# A nanobody against transcription elongation factor Spt5

The target, Spt5 from Thermoprotei: MITHDELKRNEEKKRPRRLMSRFYAVRTTAGQEMNVAMLIYNRVRAAKLDVKAIIVPPNAKGYVILEAPGPNVVYNAIQELKHVKGLVPGVFSDDDIKRALIPKSPLIGLKEGDIVEIIAGPFRGMKAKIIRVDVAKNEAVLNILESSYPLQIMVSGDYVKPVRKQQTQGGT

The starting nanobody, numbered sequentially like the target: QVQLQESGGGLVQPGGSLRLSCAASGDTSGVNQVGWYRQSPGKQRELVATILGGVLIGHVYSVKGRFTISRENAKNAWYLQMNSLKPEDTGVYYCHALTEGDSQSWGQGTQVTVSS

All structures and binding changes described here were computed rather than measured.

## CDR2 and the surface around target F92

The first variant was V55I, at a CDR2 valine that rested against target N59 and A60. Predicted binding was essentially unchanged, and the starting design remained the template, the best design so far and the base for further substitutions. Isoleucine touched the same residues, suggesting room for an extra methyl group but little reward for it. Elsewhere, binder H59 gained a backbone hydrogen bond to target V91, and binder Y61 packed against that valine.

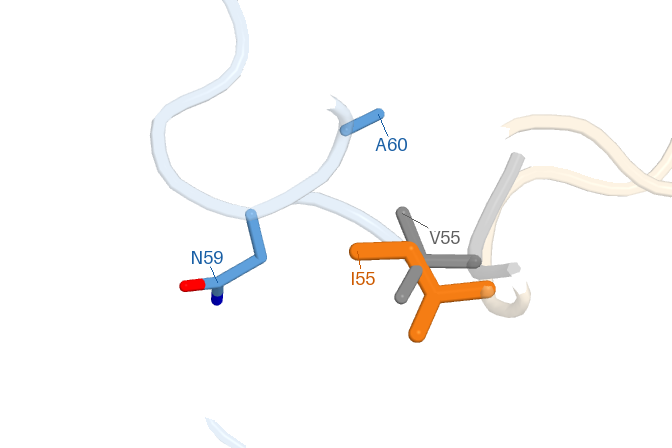
V55I beside target N59 and A60, with the old binder laid onto the new pose, the old side chain gray, the new one orange and target residues blue. Here and below, any dashes link polar atoms that lie close in one sampled model; some don't hold up in repeat predictions, and the text doesn't count them.

Next came L52I+E100D. Binder L52 lay against target Y63, V88 and F92, while E100 in CDR3 made a backbone hydrogen bond with target K85. The pair was predicted to be strongly deleterious and was dropped. No reliable binding pose emerged. Branching closer to the backbone may have spoiled the fit of residue 52 on this hydrophobic patch, although the shorter acid at 100 could also have been responsible.

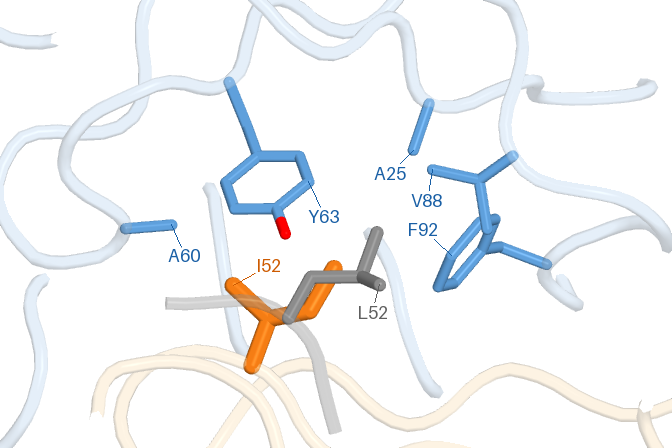
L52I with target A25, A60, Y63, V88 and F92.

## Polar contacts around target R27

Q33V replaced a CDR1 glutamine that hydrogen-bonded to target R27 and Y63. Predicted binding was sharply reduced, so the glutamine stayed. The complex could not be modelled with confidence. Valine is shorter and has no polar side-chain atoms, so the loss of those hydrogen bonds is the likely explanation.

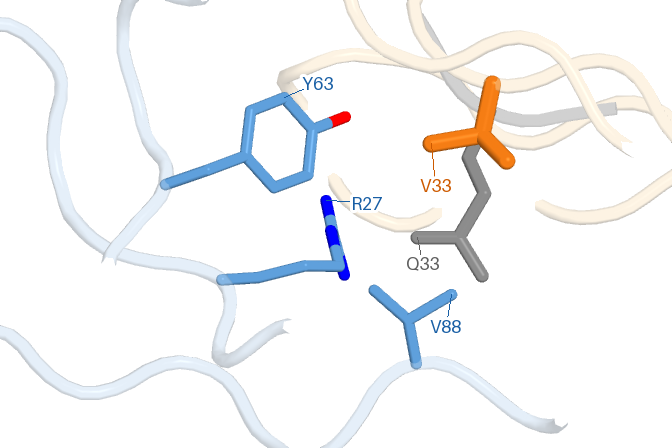
Q33V with target R27, Y63 and V88.

L52H+L56R changed both the leucine beside target Y63, V88 and F92 and a second one nestled among target I65, F92, D96, I97 and A100. This variant badly underperformed in silico and was discarded. It had no dependable pose. Burying polar or charged groups costs them their contact with water, which plausibly mattered on this largely nonpolar surface, but the two effects could not be separated.

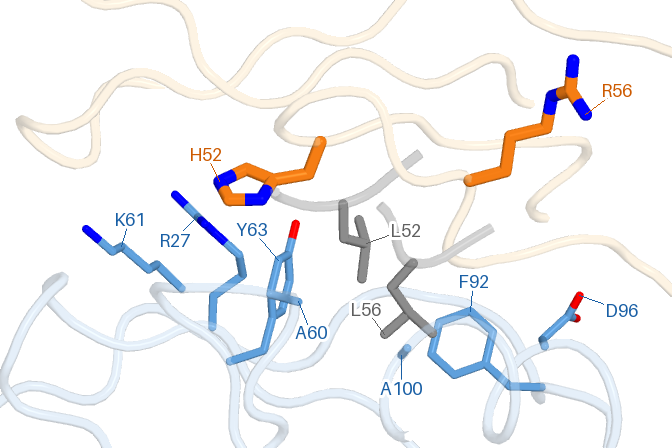
L52H+L56R with target R27, A60, K61, Y63, F92, D96 and A100.

D102R reversed the charge of a CDR3 aspartate that formed salt bridges with target R27 and K85 and also packed against the lysine. It was predicted to destabilize the complex severely, and the template stood. No convincing pose was found. Arginine probably turned attraction to these basic residues into repulsion.

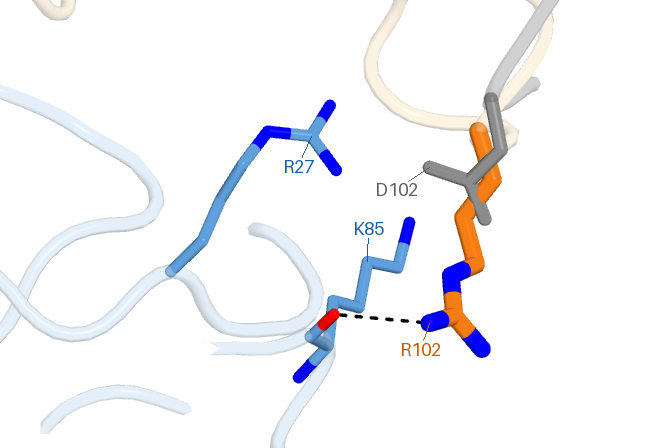
D102R with target R27 and K85.

## The flanks of CDR2 and CDR3

In I57S+T99D, the binder's isoleucine had only grazed target F92 and D96, and its threonine had made a backbone hydrogen bond with target R27. The variant ranked higher and became the template. Serine still made only marginal contact, and aspartate kept the backbone bond. The bond between binder H59 and target V91 appeared again, but it had brought no clear gain with V55I. Extra negative charge near R27 may have helped, though the contacts did not explain the improvement.

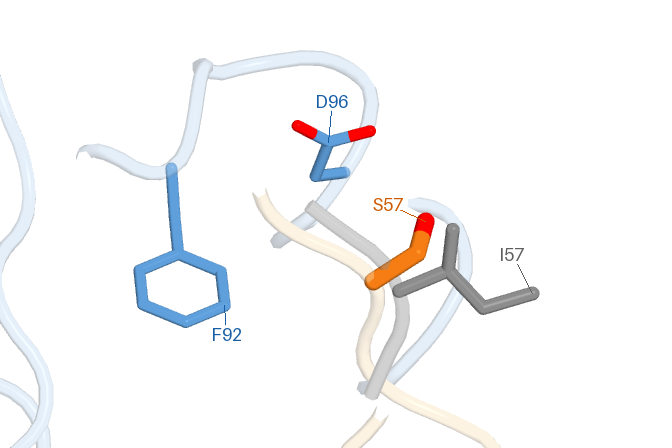
I57S with target F92 and D96.

T50Y+E100I altered a binder threonine lying against target F92 and the glutamate that bonded through the backbone with target K85. It ranked far lower and was not kept. Y50 reached target V88, P89 and F92 and hydrogen-bonded to the P89 backbone, while I100 retained the K85 bond and touched target A30. Binder L56, however, lost contact with target I97. The bulky tyrosine may have shifted CDR2, or removing an acid near a basic patch may have been costly. Either way, new contacts did not guarantee a better prediction.

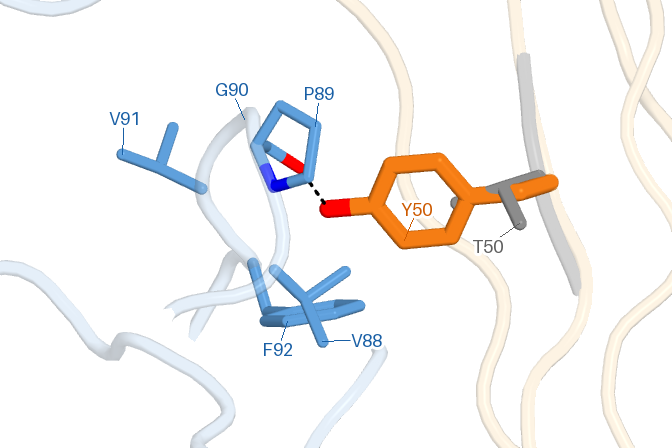
T50Y with target V88, P89, G90, V91 and F92, with the old binder laid onto the new pose.

G54D+V55I+L98M combined three binder sites: G54 had no consistent target contact, V55 now touched target N59, and L98 leaned on target R27. Predicted binding was improved, and all three substitutions were carried forward. D54 found no stable partner, I55 packed against target R99 and A100, and M98 stayed on R27. The new packing at 55 could have contributed, but V55I alone had been neutral in the starting design, so no single substitution could be credited.

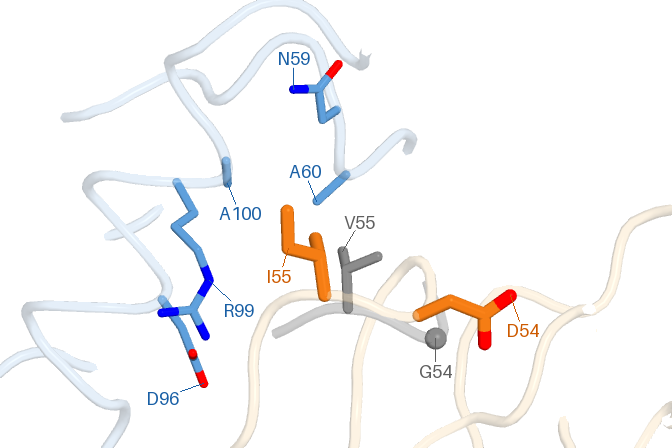
V55I and G54D with target N59, A60, D96, R99 and A100.

## CDR1 and the neighboring CDR2 strand

G30D introduced an acid at a CDR1 position with no persistent target contact. It was predicted to be neutral, leaving the template as it was. The aspartate also stayed clear of the target, which probably explains the lack of effect. Binder D54 gained a salt bridge with target K104, without evident benefit.

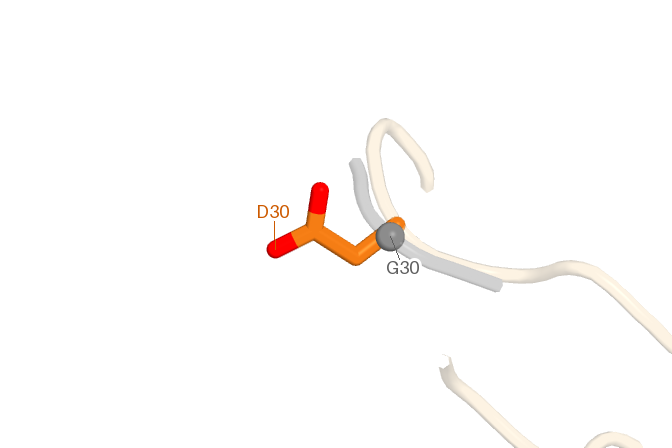
G30D, with no target residue near enough to be drawn.

N32F replaced a binder asparagine that hydrogen-bonded to target R27, packed against target Y63 and also made a backbone hydrogen bond with it. Predicted binding was greatly reduced, and the variant was set aside. Its position on the target was uncertain. Phenylalanine cannot reproduce the hydrogen bonding of an amide, and its ring was probably too large for the site.

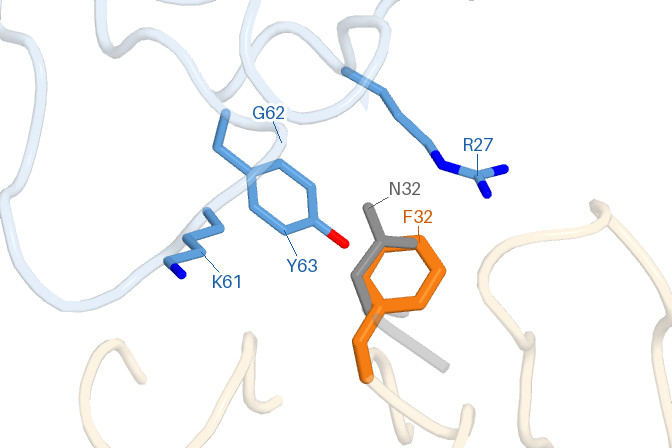
N32F with target R27, K61, G62 and Y63.

L56H+G58P+D102F spanned two loops. Binder L56 sat among target A60, I65, F92, D96, I97 and A100, G58 brushed target V91 and F92, and D102 paired with target R27 and K85. The combination was predicted to be highly deleterious and was rejected. The nanobody adopted a different pose, with H56 and P58 lacking lasting contacts and F102 against target E33 and V56. Losing the salt bridges was a likely cause, consistent with D102R, although poorer packing at 56 or a proline-distorted strand could have added to it.

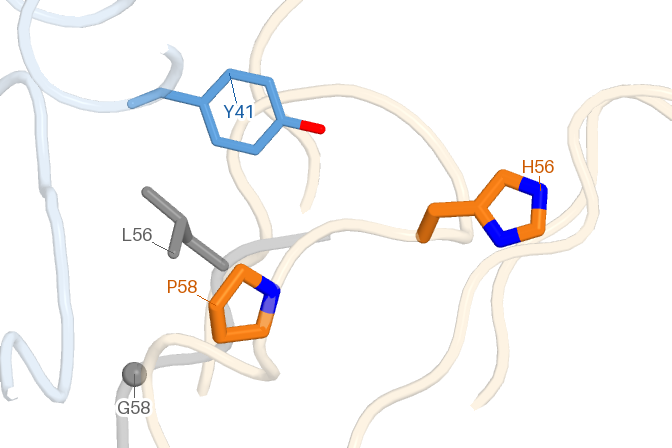
L56H and G58P, with the old binder laid onto the new pose and target Y41 drawn.

S57R revisited binder position 57. In the current template, the serine shared a backbone-to-backbone hydrogen bond with target S93 and bonded to target D96 through both backbone and side chain. The variant outperformed the template in silico and replaced it. Arginine preserved the backbone bonds, packed against D96 and formed a salt bridge with it. That pairing probably outweighed the nearby positive charge of target R99 and the lost contact between binder Y61 and target V91.

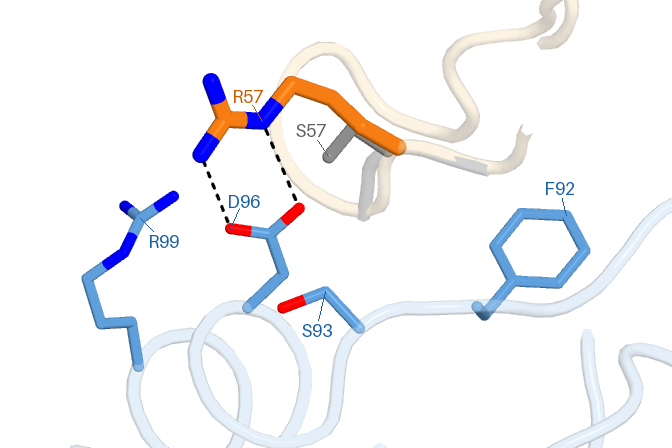
S57R with target F92, S93, D96 and R99.

N32D+Q33E+I55V turned two amides into acids and restored the original valine. Binder N32 and Q33 had hydrogen-bonded to target R27 and Y63, with N32 also bonding to the backbone of target K61, while I55 touched target R99 and A100. This set ranked much lower and was abandoned. No trustworthy pose was obtained. Since valine had been tolerated earlier, the acids were the likelier cause. Despite their attraction to arginine, carboxylates cannot donate hydrogen bonds as amides do, and the K61 backbone contact may have needed a donor.

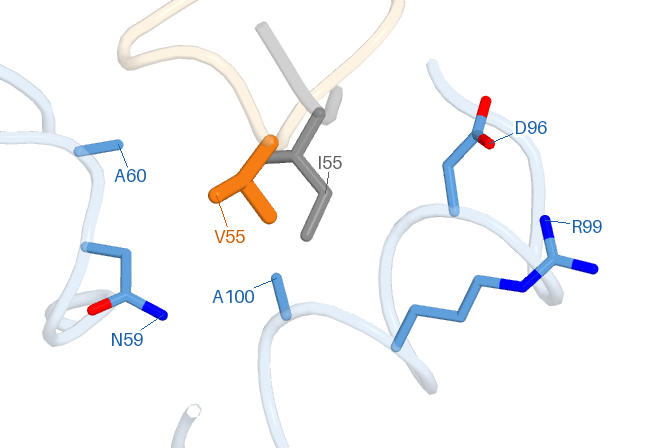
I55V with target N59, A60, D96, R99 and A100.

## CDR2 between target Y63 and the D96 helix

L52T+R57N changed the binder leucine resting on target Y63 and F92 and the arginine paired with target D96. It was predicted to destabilize the complex heavily, so both original residues were retained. The model offered no credible pose. Threonine presumably covered the aromatic patch poorly, and asparagine could not form the salt bridge. Every variant that replaced L52 had fared badly, though each carried a second substitution.

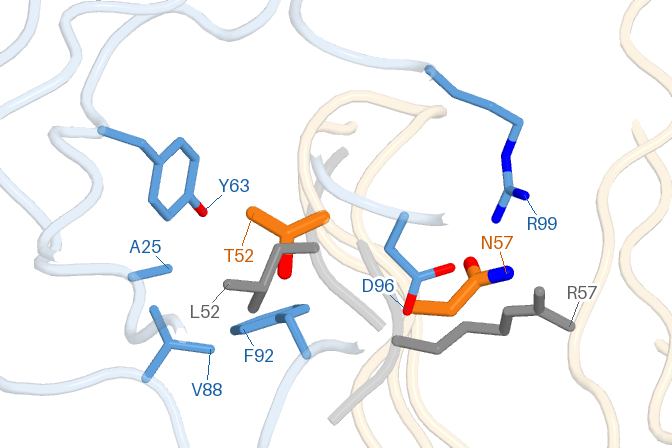
L52T+R57N with target A25, Y63, V88, F92, D96 and R99.

L56Y+M98F placed aromatic rings at two binder sites. L56 had contacted target A60, I65, F92, D96, I97 and A100, and M98 had lain against target R27. The pair was predicted to be beneficial and became the template. Y56 gave up I65 and F92, kept the other contacts, and reached target P57 and P58, hydrogen-bonding to the P58 backbone. F98 remained on R27, while binder D102 lost its packing against target K85 but kept its salt bridges. Tyrosine may have helped by spanning helix and loop, and phenylalanine by offering arginine an aromatic face, but neither was tested alone.

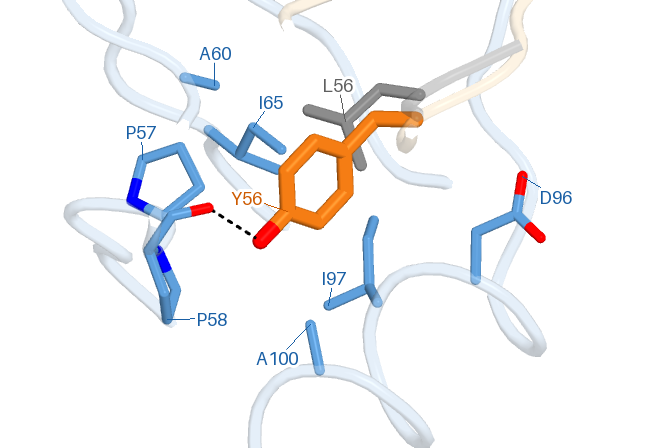
L56Y with target P57, P58, A60, I65, D96, I97 and A100.

## The complete interface

This last variant was the best overall and ranked far higher than the starting design, with a confidently predicted interface. Relative to the start, it carried G54D+V55I+L56Y+I57R+L98F+T99D.

Its sequence was: QVQLQESGGGLVQPGGSLRLSCAASGDTSGVNQVGWYRQSPGKQRELVATILGDIYRGHVYSVKGRFTISRENAKNAWYLQMNSLKPEDTGVYYCHAFDEGDSQSWGQGTQVTVSS

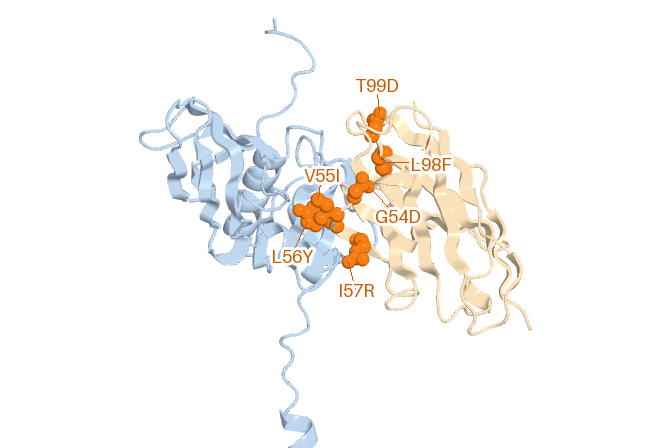
The final complex, with the target pale blue, the binder pale orange and side chains that differ from the start shown as orange spheres.

Around target R27, Y63 and K85, the predictions favor amides at binder positions 32 and 33 and an acid at 102. Single substitutions support keeping each of these residues. A nonpolar side chain at binder 98 packs against R27, with phenylalanine in the best design.

On the surface around target F92, they favor keeping binder T50 and L52 and placing tyrosine at 56, although this evidence comes from combined substitutions. Arginine at binder 57 suits target D96, with backbone bonds from binder 57 and 59 to target S93 and V91 alongside it. Binder 55 accepts valine or isoleucine, and 30 tolerates aspartate.

The predictions argue most clearly against hydrophobic replacements for the CDR1 amides and positive charge at 102. With less certainty, they also disfavor making both amides acidic, adding bulk at 50, changing L52 or E100, or putting histidine or arginine at 56.